The starting design was a 116-residue nanobody modelled against a DUF3783 domain-containing protein from Clostridia, where it lay across a helix and a neighbouring strand.

Target sequence: MAARGSVLLYNFTDKERTDKVKFIFVLMGIKIRSVSKEDYLQPIGALSGVTRLERTEEVYEGEGFGEEMLVICNLTDAQMDQMLAYFRKEGIRIALKAALTPTNMSWSSIELHDELVREHEAVQRQIQEQKAQKEQKKEQ

Starting nanobody: QLQLVESGGGLVQAGGSLRLSCTASGSTSISGWFRQGPGKEREFVAYISRDGGSIYYADSVKGRFTISRDNAKNTLYLQMNSLKSEDTAVYYCAALTDGTDQSAVWGKGTRVTVSS

This is the structural model for those sequences.
């Protein structure tokens, strides 16, 4: 049982959906940490509770972001696969997901969000380009 | 420290009914039931939100099991009807602690055996 993992949840406001997501993590023995906007400048590693990074005295006072975001902290590959399988089974889609890494653990939630949005938009452009190329291949 | 204690397990004939209870040492947020059959991984059975407004069941028990809670007694219930041999398992109560840092708390489990 991998009891030491955690997840950071951002902007999960739909009650039914949030309950489903939370109970998937309960089943997996994973700690759930909800991140409030005031903490958006803290290192995500500090927020995770699974690194040696410490919180700072910074308080975020900006507009933040409204999208759901999920940060997965200290899960094995098997646990990651299991989580994704449960999400698929329950019809849960969360567009902005990341694993905590040595590279990103010092980032703020704002920096991570910007990176995930950039990545998501790049993937959507590739899908539309492939779709357009297939349509142009047709003779008509 | 939040503690959960299950009760109500036992031996029951297929087609029969059984009611499980889970008493918590304090208030809980989302609470639910899980089970682990012989040689199987632990699986979700049902959960219920704190106010009772959100209730979900695994497909294998939908229509046969009913989850409920009595917050005045800090008690969670699972009514199990039309029991099948496949329902044989140790049933665990689980709940989330309150606050922004939520952790699962599990009971020790109560054994349910469904005989043919």
């Amino acid at each position: 049982m991998a009891a030491r993992g955690s997840v950071l949840l951002y902007n999960f406001t739909d009650k039914e959906r949030t309950d489903k997501v939370k109970f998937i993590f309960v089943l997996m023995g994973i700690k759930i940490r909800s991140v409030s906007k005031e903490d958006y400048l803290q290192p995500i590693g500090a927020l995770s509770g699974v690194t040696r990074l410490e919180r700072t005295e910074e308080v975020y006072e900006g507009e933040g972001f409204g999208e759901e975001m999920l940060v997965i902290c200290n899960l094995t590959d098997a646990q990651m696969d299991q989580m994704l399988a449960y999400f698929r089974k329950e019809g849960i889609r969360i567009a902005l997901k990341a694993a905590l890494t040595p590279t990103n653990m010092s980032w703020s939630s704002i920096e991570l969000h910007d990176e995930l949005v950039r990545e998501h938009e790049a993937v959507q452009r590739q899908i539309q380009e492939q779709k357009a190329q297939k349509e142009q291949k047709k003779e008509q | 420290q939040l503690q959960l204690v299950e009760s109500g397990g036992g031996l029951v004939q297929a087609g029969g009914s059984l009611r499980l209870s889970c008493t918590a040492s304090g208030s809980t947020s989302i609470s639910g039931w899980f089970r682990q059959g012989p040689g199987k991984e632990r699986e979700f059975v049902a959960y219920i939100s704190r106010d009772g407004g959100s209730i979900y069941y695994a497909d294998s028990v939908k229509g046969r099991f009913t989850i409920s809670r009595d917050n005045a007694k800090n008690t969670l219930y699972l009514q199990m009807n039309s029991l099948k041999s496949e329902d044989t398992a140790v049933y665990y109560c689980a709940a989330l602690t309150d606050g922004t840092d939520q952790s699962a708390v599990w009971g020790k489990g109560t054994r349910v055996t469904v005989s043919s």

Binder I30, F34, Y47, L96 and W106 covered the target helix around F23 and V26, while binder residues 100 to 102 ran along the target strand at I32 to S34. Numbering is sequential along each chain and follows no antibody scheme. All structures and binding effects described here were computed, not measured. Each mutant was made from the best design so far, called the reference.

## Mutant 1

D to Q at position 51 and D to L at position 101 replaced residues that formed salt bridges with target K15 and R33, respectively. Predicted binding was judged worse than the reference's. No reliable pose emerged, but losing both charge pairs was a plausible cause.

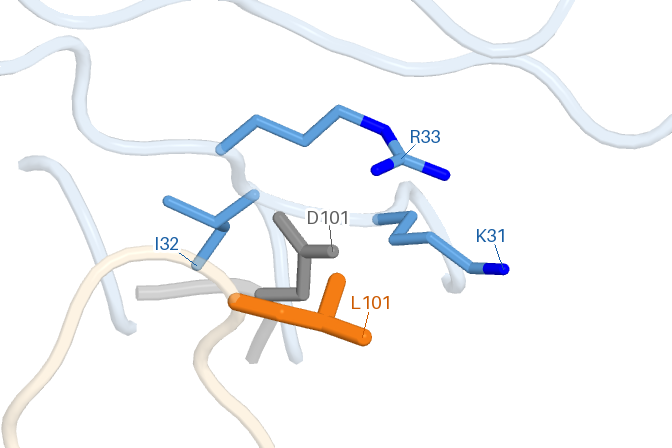
D to L at position 101 near target K31, I32 and R33, with the old side chain gray, the new one orange and target residues blue. Only one of the repeated predictions is pictured each time, with dashes for its possible hydrogen bonds; the discussion ignores those that don't recur across predictions.

## Mutant 2

G to Q at position 32 was paired with S to M at position 54. The glycine had grazed target F23, and the serine target K15, E16 and D19. Modelled binding worsened. The larger side chains may have crowded the helix, although no dependable structure was obtained.

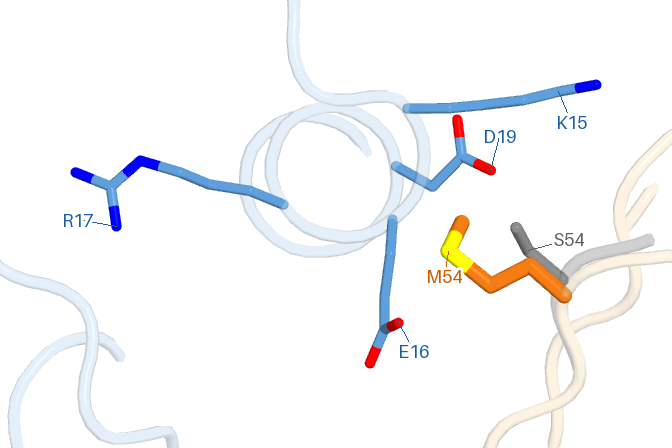
S to M at position 54, overlaid on the reference pose beside target K15, E16 and D19.

## Mutant 3

The mutations were Y to W at position 47, S to Y at position 49 and Y to H at position 56. Binder Y47 had lain against target D19, K20 and F23, S49 had brushed D19, and Y56 had hydrogen-bonded to E16. Predicted affinity moved downward. The pose was uncertain, leaving the cause unresolved.

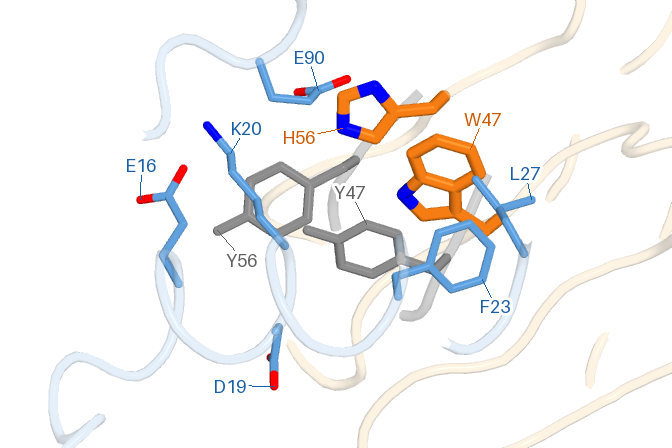
Y to W at position 47 and Y to H at position 56, with target E16, D19, K20 and F23.

## Mutant 4

T to Y at position 100 accompanied A to G at position 104. The threonine had shared a backbone hydrogen bond with target S34, and the alanine had rested on target V26. The computed effect was strongly favorable, and this mutant became the reference.

Binder Y100 lay against target R33 and S34 and hydrogen-bonded to the backbone of target L47, while binder G104 only grazed V26. Binder R42 also reached target L27. Either the added contacts or the room left by glycine could have helped.

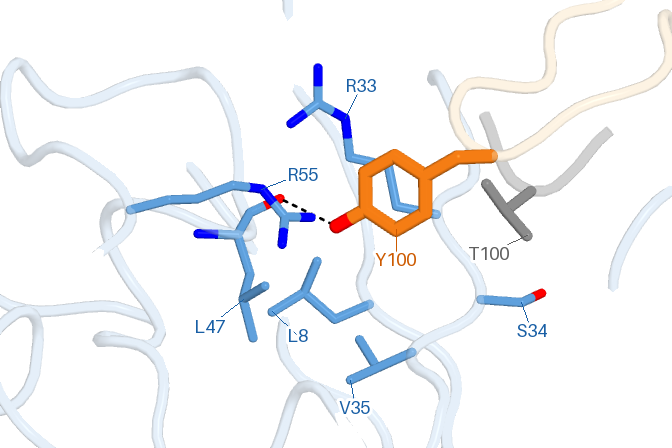
T to Y at position 100, with target R33, S34 and L47.

## Mutant 5

Y to P at position 100 and Q to S at position 102 replaced that tyrosine and a glutamine hydrogen-bonded to target K22 and the I32 backbone. Predicted binding was weaker than in the reference. The proline scarcely reached target S34 and the serine made no lasting contact, suggesting a loosened hold on the strand.

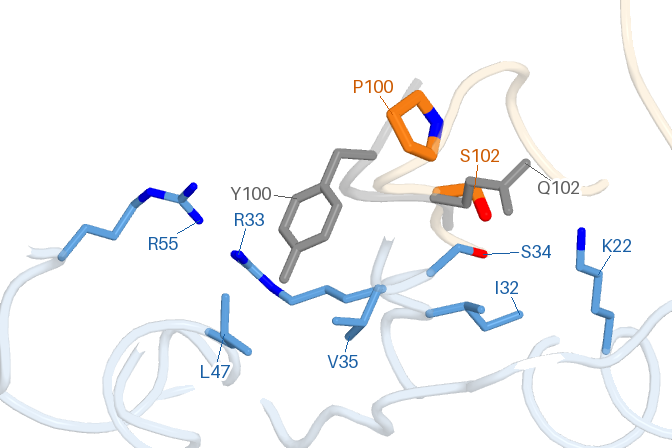
Y to P at position 100 and Q to S at position 102, with target K22, I32 and S34.

## Mutant 6

Y to H at position 47 came with A to I at position 94. The tyrosine had contacted target D19 and F23, and the alanine had skimmed target F23 and V26. Computed binding was judged far worse. The histidine kept only F23, the pose shifted, and binder I30 lost F23. Disturbed packing around this target ring was a likely cause.

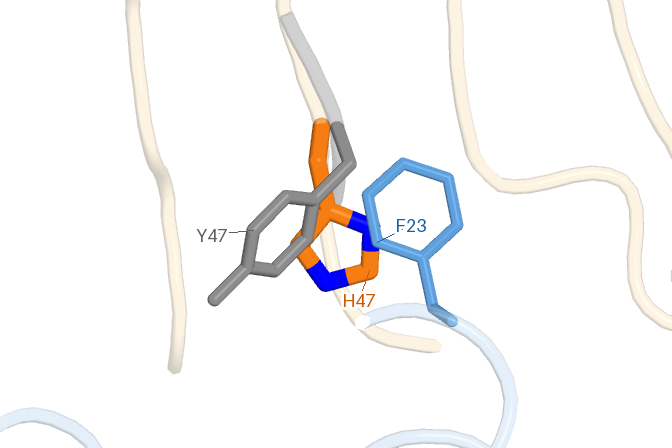
Y to H at position 47 beside target F23, with the reference overlaid on the mutant's pose.

## Mutant 7

This mutant combined Y to E at position 47, S to Y at position 54 and D to Q at position 101. Binder Y47 had contacted target D19 and F23, S54 had grazed K15, and D101 had formed salt bridges with K31 and R33. Modelled binding worsened sharply. No trustworthy pose resulted, so the lost charge at position 101 remained only one possible explanation.

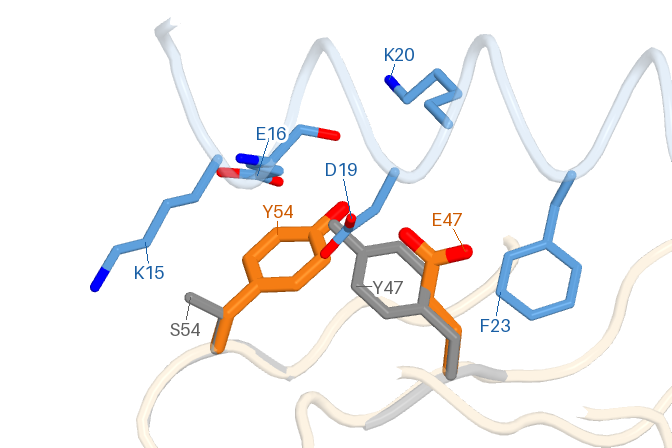
Y to E at position 47 and S to Y at position 54, overlaid on the reference pose near target K15, D19 and F23.

## Mutant 8

S to D at position 29 and S to M at position 31 joined Y to T at position 100. Binder S29 had lacked a stable contact, S31 had brushed target F23, and Y100 had engaged target R33, S34 and L47. Predicted affinity moved upward, making this the reference.

Binder D29 formed a salt bridge with target K22, T100 regained its backbone bond to S34, and M31 made no persistent contact. Binder I30, F44 and L96 gained packing, which may have helped alongside the new bridge. Tyrosine at position 100 was evidently dispensable here.

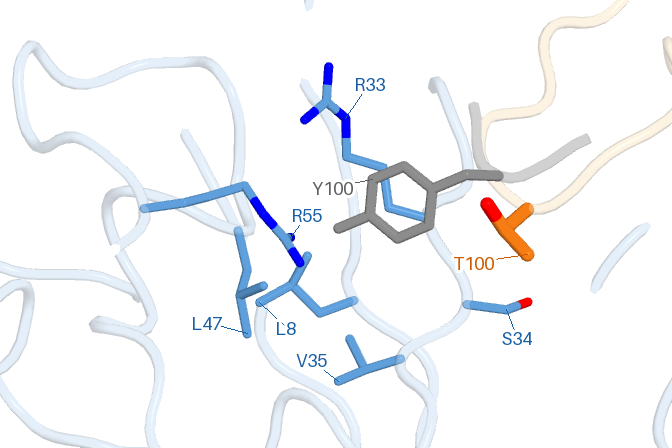
Y to T at position 100, with target R33, S34 and L47.

## Mutant 9

L to M at position 96 and T to W at position 100 replaced a leucine nestled against target K22, V26 and I32 and the threonine bonded to target S34. The computed effect was unfavorable. Both new residues kept those contacts, and the tryptophan added target R33. However, binder Y47 and Q102 lost hydrogen bonds to the helix, suggesting a less snug fit.

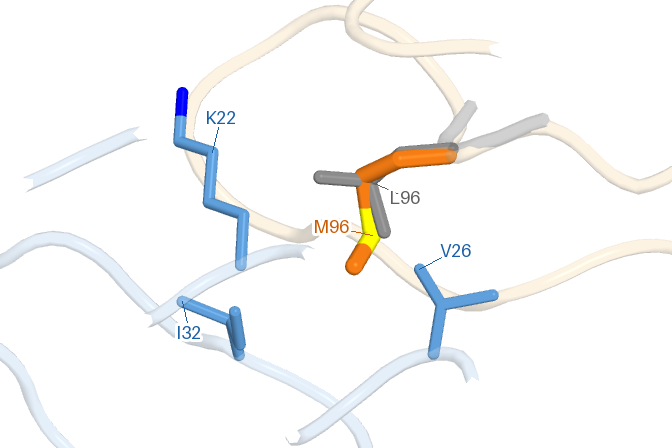
L to M at position 96, with target K22, V26 and I32.

## Mutant 10

The mutations were Y to R at position 47, S to N at position 54 and S to E at position 103. Binder Y47 had contacted target D19, K20 and F23, S54 had grazed K15 and D19, and S103 had grazed R4 and K31. Predicted binding was stronger than in the reference, and all three were carried forward.

Binder E103 formed a salt bridge with target R4 and lay against K31, a plausible source of the gain. Binder R47 still contacted target K20 and F23, N54 stayed peripheral, and D29 lost its bridge.

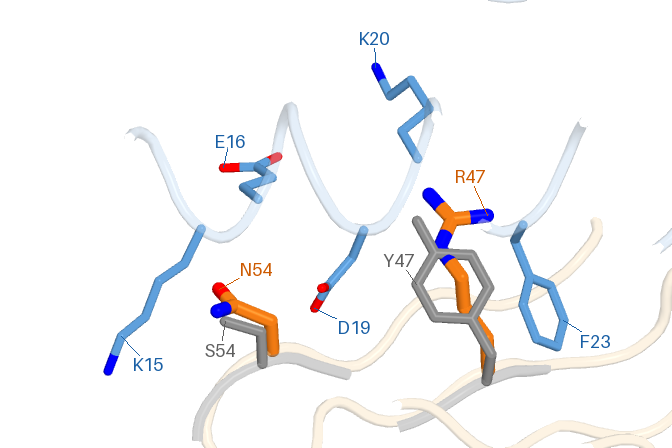
Y to R at position 47 and S to N at position 54, with target K15, D19, K20 and F23.

## Mutant 11

I to L at position 30, R to Y at position 47 and T to P at position 97 came together. Binder I30 had contacted target D19, K22 and F23, R47 had contacted K20 and F23, and T97 had no stable partner. Computed binding was judged worse. The contacts did not explain this: leucine kept the same partners, and tyrosine added a hydrogen bond to the target K20 backbone.

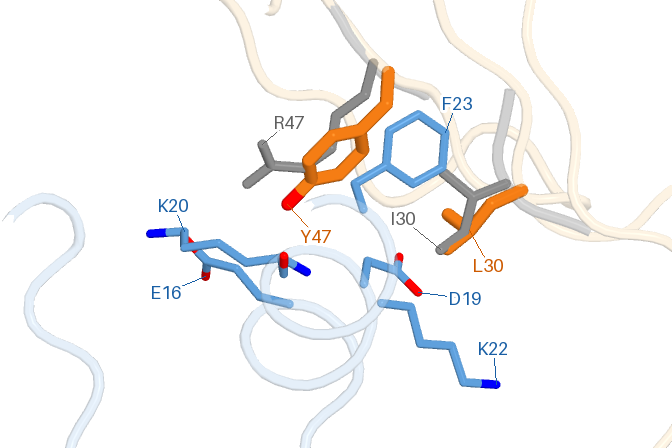
R to Y at position 47 and I to L at position 30, with target D19, K20, K22 and F23.

## Mutant 12

D to P at position 51, D to L at position 101 and G to R at position 104 replaced the acids paired with target K15 and R33 and the glycine beside target V26. Modelled binding worsened greatly, with no reliable pose. Lost salt bridges and crowding near V26 could both have contributed.

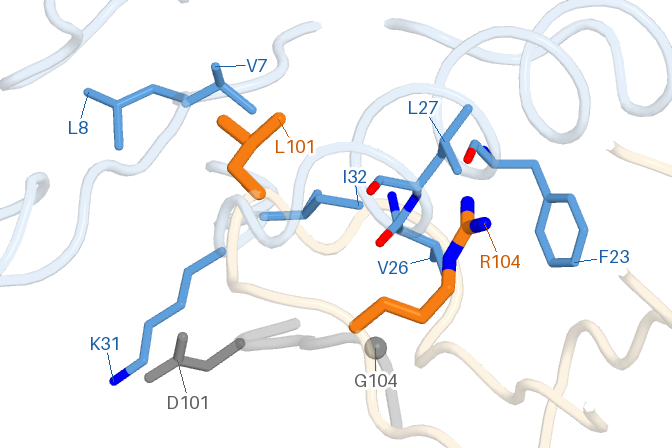
D to L at position 101 and G to R at position 104, overlaid on the reference pose near target V26, K31 and I32.

## Mutant 13

This mutant carried R to D at position 47, S to H at position 49 and Y to K at position 56. Binder R47 had rested on target K20 and F23, while S49 and Y56 had skimmed D19 and E16, respectively. Predicted affinity hardly moved, and the reference was retained. Binder H49 and N54 gained hydrogen bonds to target D19, perhaps offsetting reduced packing by binder I30, F44 and D47.

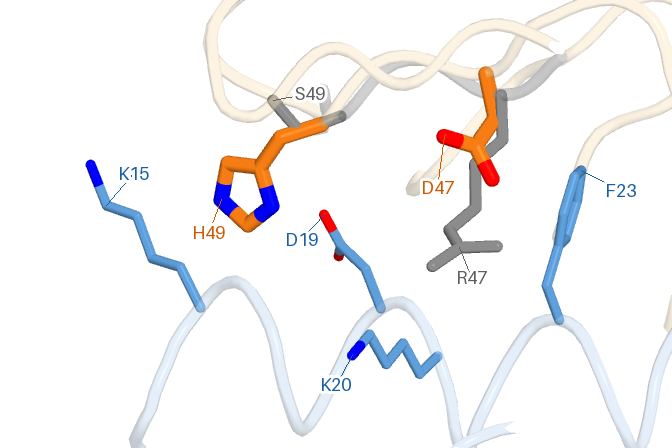
R to D at position 47 and S to H at position 49, with target K15, D19, K20 and F23.

## Mutant 14

I to L at position 30 and R to Y at position 47, both against target F23, were combined with E to S at position 103, the partner of target R4. The computed effect was strongly unfavorable. The leucine lost target K22, and the serine only brushed target K31. Mutant 11 shared the first two mutations and suffered less, suggesting that the lost R4 salt bridge mattered.

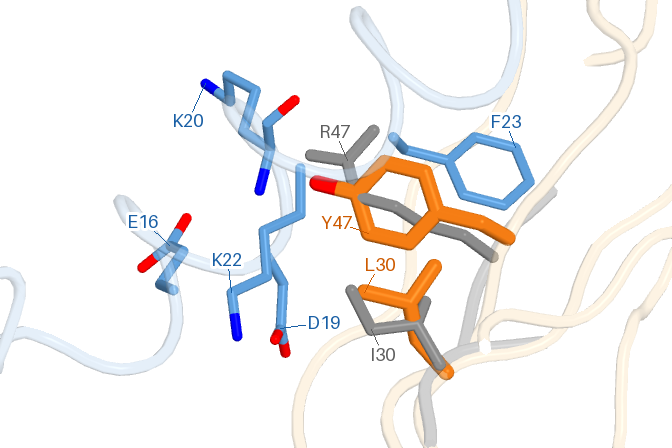
R to Y at position 47 and I to L at position 30, with target D19, K20, K22 and F23.

## Mutant 15

The mutations were R to Y at position 47, N to S at position 54 and E to G at position 103. Binder R47 had contacted target K20 and F23, N54 had grazed the helix, and E103 had paired with R4. Predicted binding was far weaker than in the reference. New hydrogen bonds from binder Y47 and S54 and a restored D29 salt bridge apparently could not make up for losing target R4.

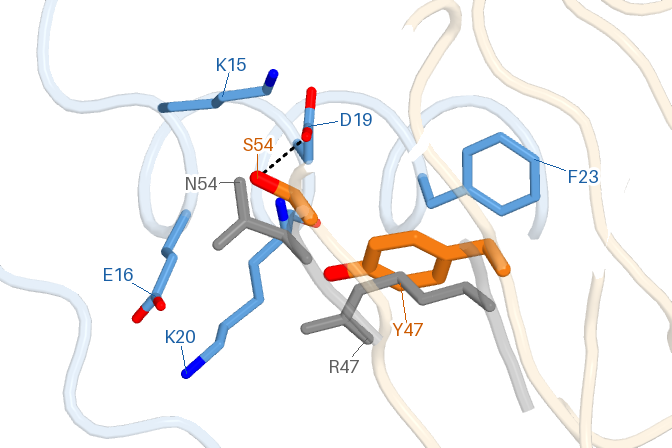
R to Y at position 47 and N to S at position 54, with target K15, D19, K20 and F23.

## Mutant 16

I to V at position 30, N to D at position 54 and Q to I at position 102 were combined. Binder I30 and Q102 had both engaged target K22, while N54 had brushed target K15, E16 and D19. Computed binding was judged far worse. Binder I102 kept the backbone bond to target I32, but neither it nor V30 held K22, and binder F44 and L96 lost packing. These losses probably acted together.

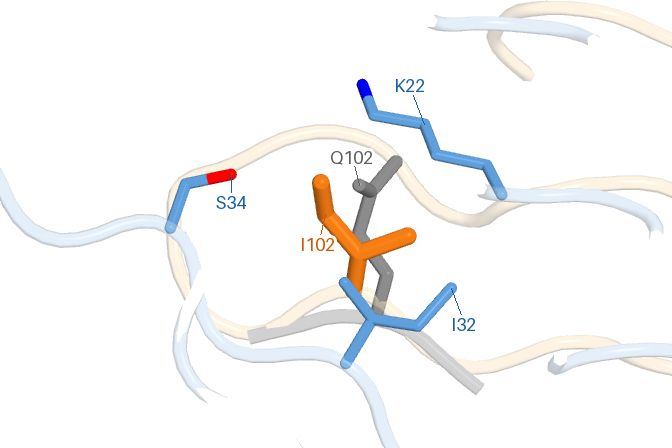
Q to I at position 102, with target K22, I32 and S34.

## The best design and what the target favored

Mutant 10 was the best overall, with far better predicted binding than the start. It carried D29, M31, R47, N54, E103 and G104.

Final nanobody: QLQLVESGGGLVQAGGSLRLSCTASGSTDIMGWFRQGPGKEREFVARISRDGGNIYYADSVKGRFTISRDNAKNTLYLQMNSLKSEDTAVYYCAALTDGTDQEGVWGKGTRVTVSS

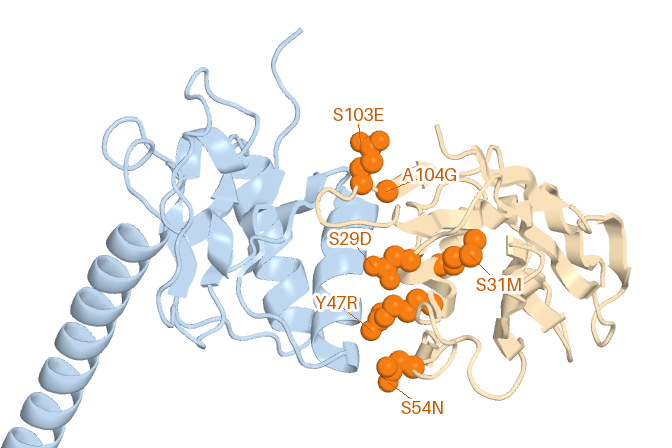
The final complex, with the target pale blue, the binder pale orange and side chains that differ from the start as orange spheres.

The predictions favored hydrophobic cover over target F23, V26 and L27, supplied by binder I30, F34, F44, L96 and W106. Around it, they favored acids at binder positions 51, 101 and 103, facing target K15, R33 and R4. Binder T100 and Q102 paired with the strand backbone, and the glutamine's polar side chain also reached target K22. Glycine suited position 104, while position 47 did not require an aromatic ring.

Because mutations always came in groups, these preferences remained inferences. The predictions argued against removing those three acids, giving up the contacts of I30 and Q102 with target K22, or adding bulk at binder positions 32, 94 and 104.